# Mutating a minibinder against an azaphilone cluster protein

The starting design is a 90-residue minibinder with three helices. Its target is a Sordariales protein annotated as azaphilone pigments biosynthesis cluster protein L N-terminal domain-containing protein, possibly just one domain of it.

Target: MEPASVLAFVLLGLKSAKVAYKILSSFEDAPGNVKSTTADVERLLLTLERLSTCAALEERGGAALRASLDACRNDLESFANTLTSLTHQAQSSRRDKYWKRFMAIWGEKDLLNMSAKVASHTRNLNLYLNILLRYL

Starting design: SDDDEKERKKKRKKIKRLIRKALKIVSKSGPVPSKKDLKEIVLILLQIASVGQKNFPGLSASVMNYLQNLKDDEGSKEIKKEIKKFEKMV

Folding the sequences together gives this model.
């Protein structure tokens, strides 16, 4: 298997981040932890957009940046797939208006775990952006 | 002068080693980085800012700006204490 480029991981992650953001932002009456997760996903989405235009990405990141972006892409794909599955279940069971029933299927612990992963990825990738932009 | 160029080259080499060290920790961190990992990364970043203060002030400013924009949570409060301590020494 040919190793994927750093940009490919950024674009794949960005696609999944947009799917997750759309689903999360569609919840009416969402509690604060869902709203906080939605904001975290938005911050990660914006970070990935900045990385997609960073010309130094391949040359300065190396294997460590590639691994970080692959992990980010994998987590975002898993998150987006889970949210998509839950929205299909909610639509067929008329749970789309009742956030608590939706969370009973998924579990608040799983949301909080993914929120932590999203925040960690955002923090890690902003480290690359701020240092890579200033690195000689 | 020759001494200034030697100092700049030495500092650049040290900064590169520190960046690699920080990136290694970041790459090995789990989905929720431990308090230890976060503190270790912050201390390395503060070392980079210190080493680069004279010869690479743009890099040092960028590093400090990143650190000051970290989220305010239990780990972020500890991180902000370390940043404040560093700023008082500088």
């Amino acid at each position: 298997m040919e190793p994927a480029s750093v940009l490919a991981f950024v674009l794949l992650g960005l696609k999944s981040a947009k799917v997750a953001y759309k689903i999360l932002s569609s919840f009416e009456d969402a509690p604060g932890n869902v709203k906080s997760t939605t904001a975290d996903v938005e911050r990660l989405l914006l970070t990935l957009e900045r990385l997609s235009t960073c010309a130094a990405l391949e040359e300065r990141g190396g294997a460590a940046l590639r691994a970080s972006l692959d992990a980010c892409r994998n987590d975002l794909e898993s998150f987006a797939n889970t949210l998509t599955s839950l929205t299909h279940q909610a639509q067929s069971s008329r749970r789309d208006k009742y956030w608590k029933r939706f969370m009973a299927i998924w579990g608040e612990k799983d949301l909080l775990n993914m929120s932590a992963k999203v925040a960690s990825h955002t923090r890690n990738l902003n480290l690359y952006l701020n240092i890579l932009l200033r690195y000689l | 002068s020759d001494d200034d160029e030697k100092e700049r080259k030495k500092k650049r080499k040290k900064i590169k080693r520190l960046i690699r060290k920080a990136l290694k920790i970041v790459s090995k961190s789990g989905p929720v980085p431990s308090k230890k990992d976060l503190k270790e990364i912050v201390l390395i970043l503060l070392q980079i800012a210190s080493v680069g203060q004279k010869n690479f002030p743009g890099l040092s400013a960028s590093v400090m700006n990143y650190l000051q924009n970290l989220k305010d949570d239990e780990g972020s409060k500890e991180i902000k204490k370390e940043i404040k301590k560093f700023e008082k020494m500088v």

The binder lies mainly along the target's last helix. From binder helix 1, Lys16, Ile19, Leu23 and Val26 cover target Tyr135, Ile131, Tyr128 and Asn124. The following loop reaches target Ala116 and Lys117, while helices 2 and 3 meet the stretch from target Arg123 to Arg134.

All structures and binding changes here are computed, and none is confirmed by measurement. Each design is compared with the reference, the best design so far, which is initially the starting design.

## The end of helix 1 and the face of helix 3

Binder Ser27 grazes target Ala64, and binder Leu70 rests against target Arg123. Would you keep a design with S27M and L70E, or drop it?

Drop it; predicted binding suffers. No reliable binding arrangement emerges. Glutamate might seem a natural partner for arginine, but any benefit is not enough, and the two mutations cannot be judged separately.

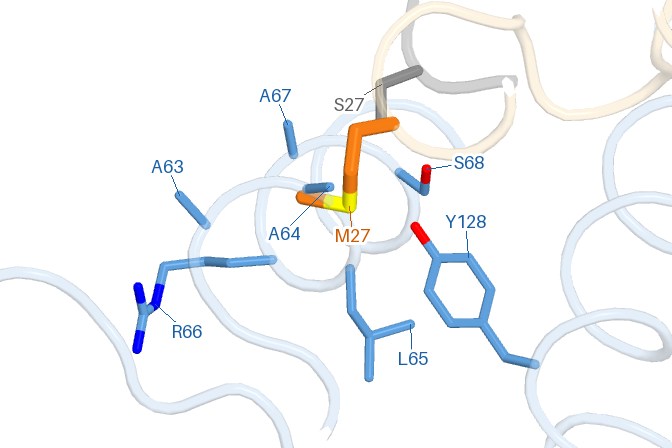
S27M near target Ala64, Ser68 and Tyr128, with the old side chain gray, the new one orange and target residues blue. The close-ups each come from a single predicted structure, whose polar contacts are dashed; some don't hold up in repeat predictions, and the text doesn't count them.

What is the verdict on S27L alone, replacing the serine that brushes target Ala64?

Unfavourable, with weaker predicted binding. The leucine's contacts are uncertain, but a larger, branched side chain may not fit where serine does.

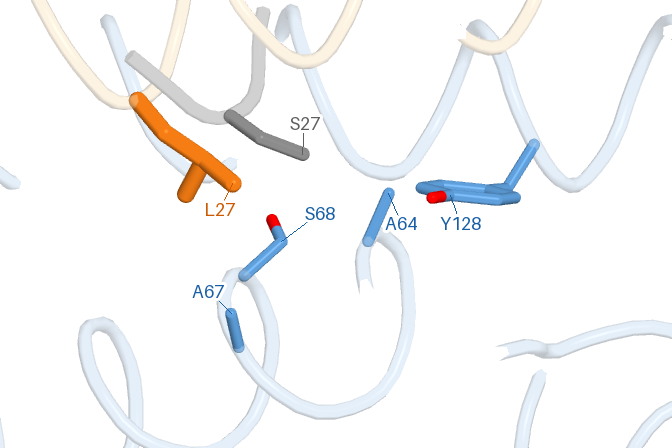
S27L beside target Ala64, Ala67, Ser68 and Tyr128.

Binder Leu23 leans on target Tyr128, and Gly58 skims target Arg134. Binder Tyr66 hydrogen-bonds to the backbone of target Arg123 and covers Asn126, Leu127 and Asn130. Is a design with L23F, G58E and Y66H expected to keep, gain or lose binding?

It is likely to lose binding, and its placement is unresolved. Histidine is shorter and more polar than tyrosine and may not reproduce that broad contact, though the other mutations could also be responsible.

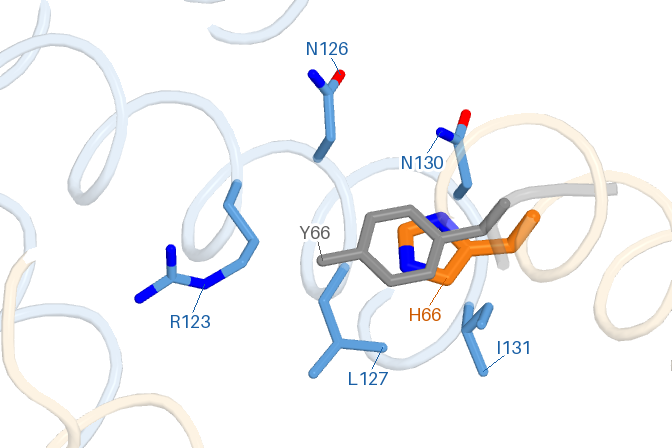
Y66H with target Arg123, Asn126, Leu127, Asn130 and Ile131.

Suppose S27R put a long, charged side chain in place of the serine next to target Ala64. Would the binder become poorer?

Yes, a poorer one is predicted, with no dependable fit. Methionine, leucine and arginine differ in chemistry but all outsize serine, which suggests limited room here.

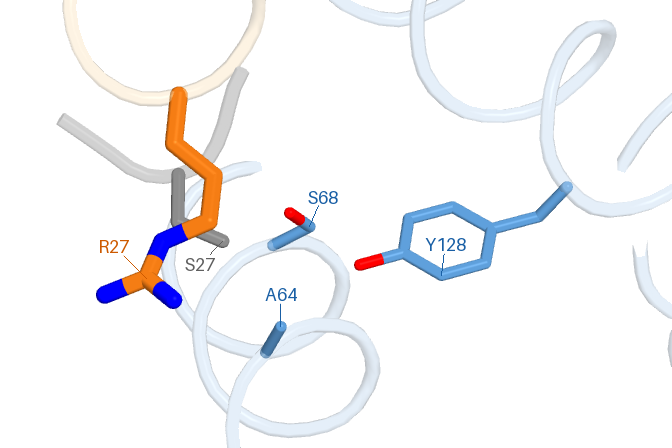
S27R near target Ala64, Ser68 and Tyr128.

## Helix 2 and the connecting loops

Binder Lys16 lies against target Tyr135 and Pro31 against target Lys117, while Leu59 lightly meets target Ile131, Arg134 and Tyr135. Is complex formation favoured or disfavoured by K16E, P31A and L59I together?

Disfavoured, in the prediction. Reversing a charge or loosening a proline-stiffened loop could each matter, but without a trustworthy structure the cause stays open.

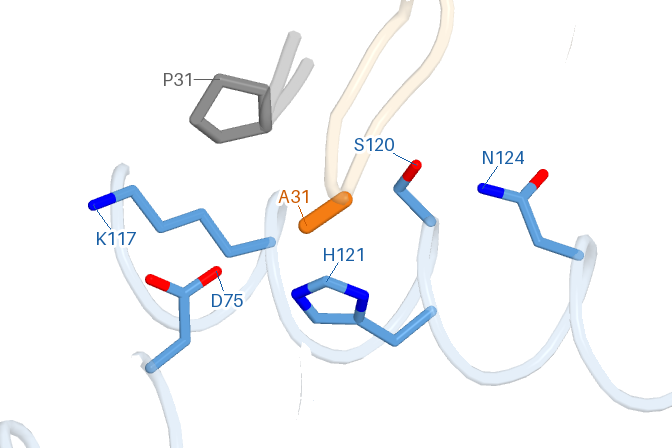
P31A among target Asp75, Lys117, Ser120, His121 and Asn124.

Binder Leu38, in helix 2, sits against target Arg123. Does L38I make the association less stable?

Yes, the computed association is less stable, and the binder's position becomes uncertain. Isoleucine is as large as leucine but branches nearer the backbone, so it may suit the helix or the arginine's surface less well.

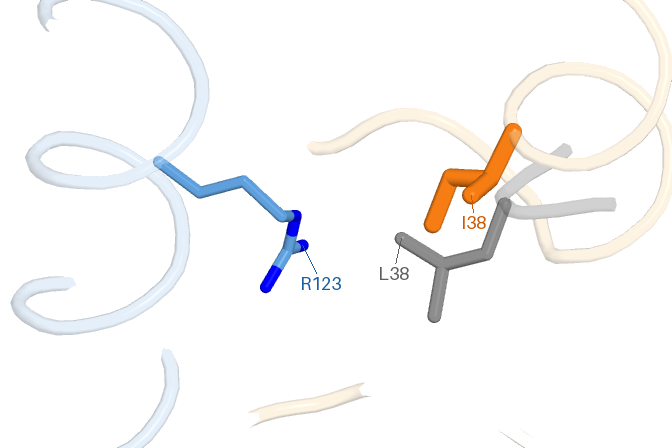
L38I next to target Arg123.

Binder Leu45 nestles against target Leu127 and Ile131, and Leu70 against target Arg123. Would you keep or drop a design with L45E and L70S?

Drop it; modelled binding suffers and no clear arrangement is found. A carboxylate facing two hydrophobic side chains is probably costly, and serine offers less surface than leucine. Either could account for the loss.

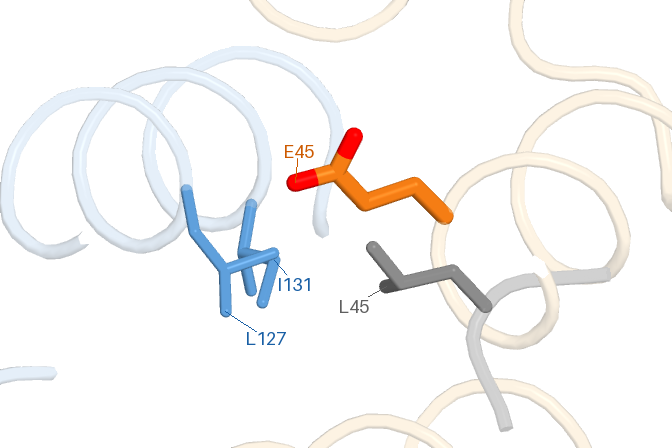
L45E facing target Leu127 and Ile131.

Binder Phe56, in the loop before helix 3, has no lasting contact with the target. What is the verdict on F56M?

Favourable: predicted binding improves, and this design becomes the reference. Met56 reaches target Tyr135, binder Ile19 and Leu23 pick up target Leu132, and Ser27 settles against target Ala64. In exchange, binder Tyr66 loses its hydrogen bond and its contact with target Asn126, and Leu70 loosens from target Arg123. The flexible methionine may let the binder reseat, so the gain need not come from its own contact.

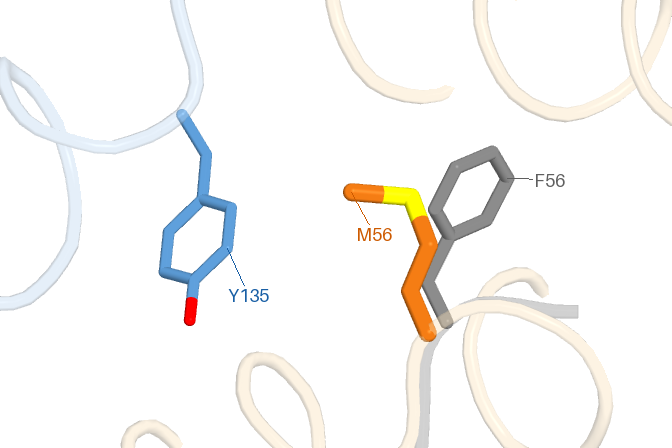
F56M beside target Tyr135.

## The margins of the interface

Binder Ala22, Ile41 and Leu70 only graze target Leu132, Leu127 and Arg123, respectively. Should we expect A22R, I41Y and L70F together to keep, gain or lose binding?

Expect a large loss, with no credible docking arrangement. All three mutations add bulk and may crowd the interface or the binder's own core. A light contact need not mean spare room.

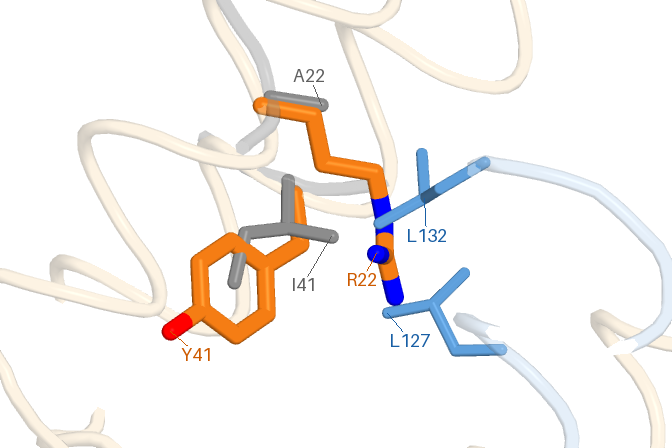
A22R and I41Y near target Leu127 and Leu132.

Neither Arg12 in binder helix 1 nor Lys71 in helix 3 touches the target consistently. Suppose R12I and K71P were present: would the binder be poorer?

Yes, much poorer by prediction, and it cannot be placed reliably. The old contacts do not explain this. Proline may distort helix 3 beside the residues facing target Arg123, although R12I cannot be excluded.

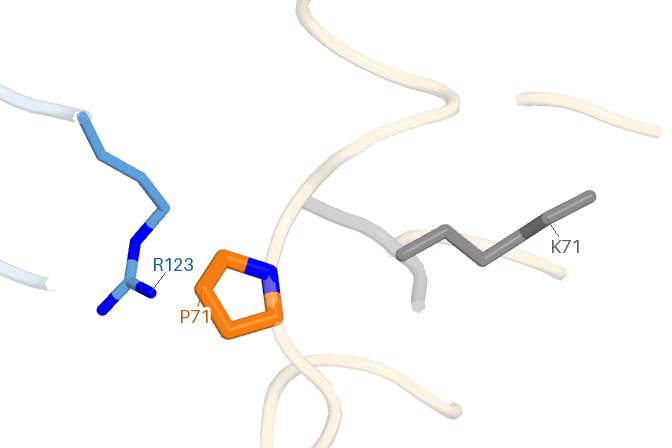
K71P in the vicinity of target Arg123.

## Around target Tyr128 and Ile131

Binder Leu23 contacts target Tyr128 and Leu132, Val63 contacts target Ile131, and Leu43 has no regular target partner. Do L23W, L43P and V63I together favour or disfavour complex formation?

They are predicted to favour it, and all three pass into the new reference. Trp23 keeps the leucine's partners and adds target Leu133 and Leu136. Ile63 stays on target Ile131, and Pro43 remains out of contact. The backbone of binder Pro31 now hydrogen-bonds to target Ser68 and Asn124, leaving Ser120 and His121. Binder Pro33 meets target Asn124, while Ser27 loses target Ala64. Tryptophan's broad ring plausibly suits this hydrophobic patch, but no mutation is tested alone.

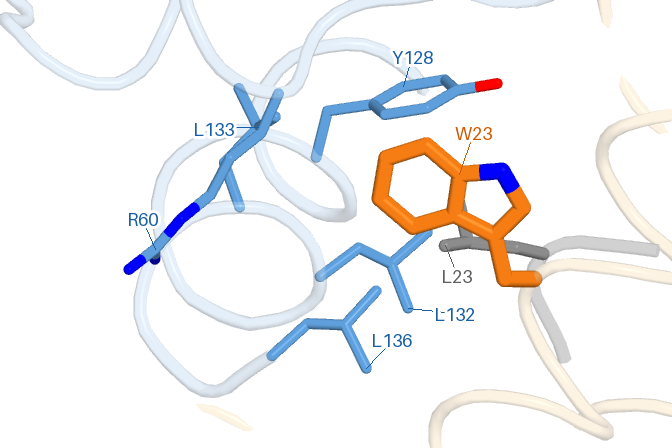
L23W with target Arg60, Tyr128, Leu132, Leu133 and Leu136.

Binder Trp23 now spans target Tyr128, Leu132, Leu133 and Leu136, with Ile63 on target Ile131. Do W23L and I63W make the association less stable?

Yes, it is computed to be less stable. The binder shifts: Leu23 touches target Leu127 and Tyr128, with a backbone hydrogen bond to the latter, but misses the leucines beyond. Trp63 meets target Leu127 and Ile131. Among other changes, binder Pro31 loses its bond to target Ser68. A large ring seems more useful at position 23 than at 63, though the effects are entangled.

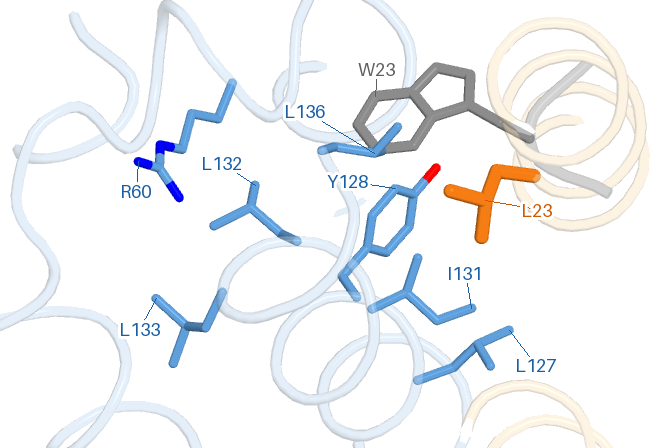
W23L with target Leu127, Tyr128, Leu132, Leu133 and Leu136.

## Helix 3 and the flanking loops

Binder Leu59 lies against target Ile131 and Tyr135, with a backbone hydrogen bond to the latter. Binder Tyr66 covers target Arg123 and Leu127. Would you keep or drop a design with L59E and Y66H?

Drop it; predicted binding suffers badly, leaving no convincing complex. Both mutations make hydrophobic contacts more polar, a plausible cost. Y66H again appears in a weaker design, but again in company.

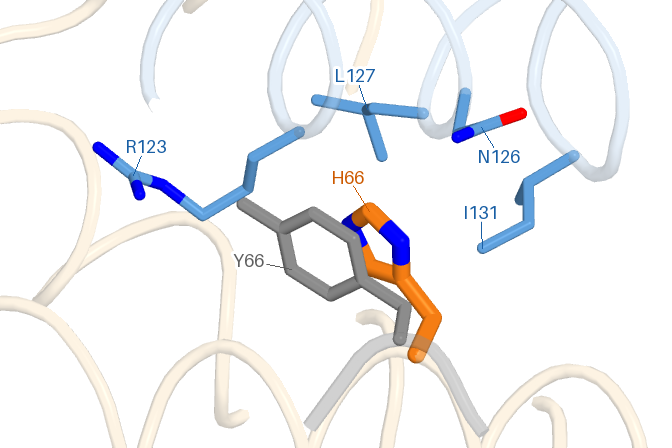
Y66H near target Arg123, Asn126, Leu127 and Ile131.

Binder Leu59 still sits on target Ile131 and Tyr135, and Asp73 forms a salt bridge with target Arg123. What is the verdict on L59W with D73Q?

Strongly unfavourable, with much weaker predicted binding. Trp59 contacts target Ile131, Arg134 and Tyr135 and hydrogen-bonds to the backbone of Asn130. However, neutral Gln73 only brushes target Ala119 and Arg123, and binder Trp23 loses target Leu136. The missing salt bridge, or strain from the bulky ring, may outweigh the new contacts.

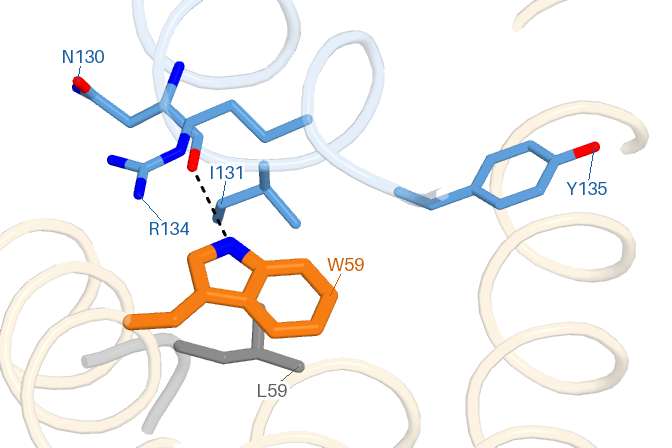
L59W among target Asn130, Ile131, Arg134 and Tyr135.

Binder Val26 rests on target Tyr128, and loop residue Val32 skims target Ser120, His121 and Asn124. Are V26F and V32T together expected to keep, gain or lose binding?

They are likely to lose a great deal, and the new contacts cannot be established. Threonine roughly preserves valine's shape, so crowding by phenylalanine is the more obvious suspect, but this remains an inference.

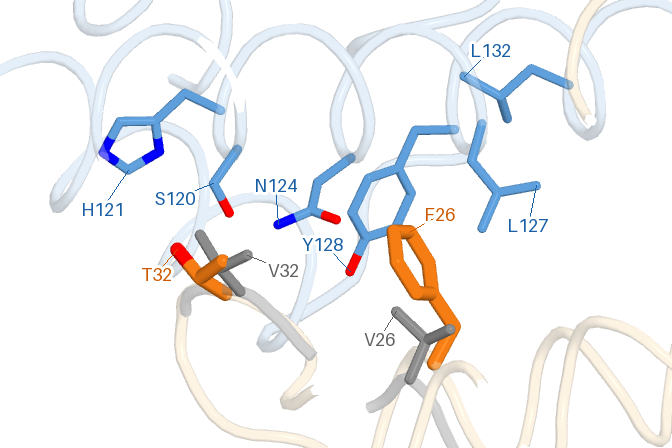
V26F and V32T near target Ser120, His121, Asn124 and Tyr128.

Binder Met56 touches target Tyr135, and Leu59 touches target Ile131 and Tyr135. Suppose M56F and L59I were present: would the binder be poorer?

No, it is predicted to be better, and it becomes the reference. Phe56 only grazes target Leu136, while Ile59 meets target Arg134 and Leu136. Binder Arg12, Ile15 and Lys16 gather around that terminal leucine as Ile19 and Trp23 release it, and Ile19 also leaves target Tyr135. The target's tail seems to find a different seat. Since F56M helped earlier and L59I appeared in a weaker design, their value probably depends on the surrounding residues.

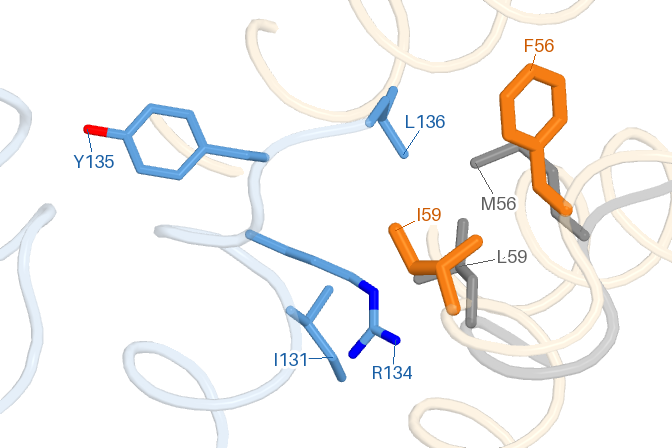
L59I and M56F with target Ile131, Arg134, Tyr135 and Leu136.

Binder Pro33 lies against target Asn124, and Leu70 against target Arg123. Is complex formation favoured or disfavoured by P33Q with L70D?

Heavily disfavoured, according to the calculation, with no well-defined fit. Glutamine may slacken the loop, and aspartate gives up leucine's nonpolar surface. Once more, a design with an acid at position 70 fares worse despite the nearby arginine.

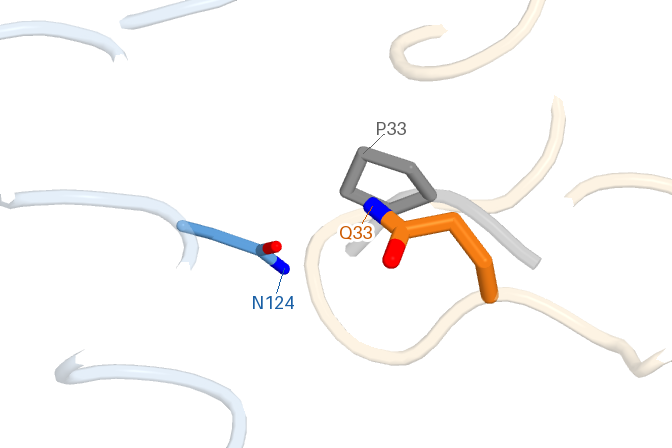
P33Q beside target Asn124.

## What this target wants

The best design carries L23W, L43P, L59I and V63I, with Phe56 restored. It is predicted to bind far better than the starting design, and its interface is modelled with confidence.

Final design: SDDDEKERKKKRKKIKRLIRKAWKIVSKSGPVPSKKDLKEIVPILLQIASVGQKNFPGISASIMNYLQNLKDDEGSKEIKKEIKKFEKMV

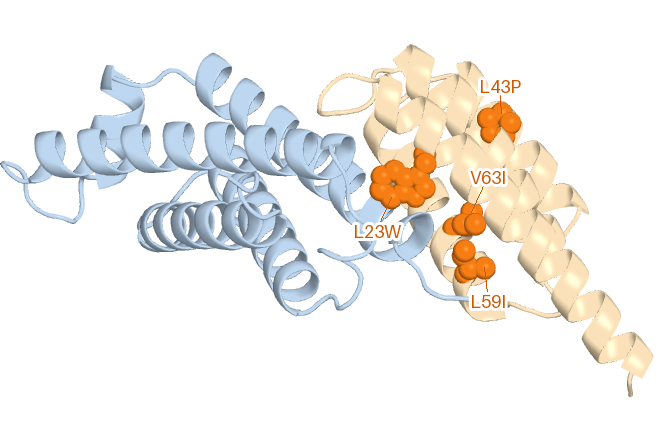
The final complex, with the target pale blue, the binder pale orange and side chains that differ from the start as orange spheres.

The predictions favour hydrophobic cover along the target's last helix. Binder Trp23 spreads over target Tyr128, Leu132 and Leu133 and hydrogen-bonds to the backbone of Leu132. Medium aliphatic side chains at binder positions 19, 26, 45, 59 and 63, together with aromatic Tyr66, cover the surface from target Leu127 to Leu136.

Polar contacts border this patch. Binder Asp73 and Glu74 form salt bridges with target Arg123, beside nonpolar Leu70, and binder Ser62 hydrogen-bonds to target Arg134. The loop bearing binder Pro31 and Pro33 meets target Ser68 and Asn124.

The clearest things to avoid are larger side chains at binder position 27 and isoleucine at 38, both tested alone in the starting design. Combined mutations also argue, less directly, against acids at 45, 59 or 70, histidine at 66, extra bulk at 22, 26 or 41, proline at 71, and giving up Asp73 or the loop prolines.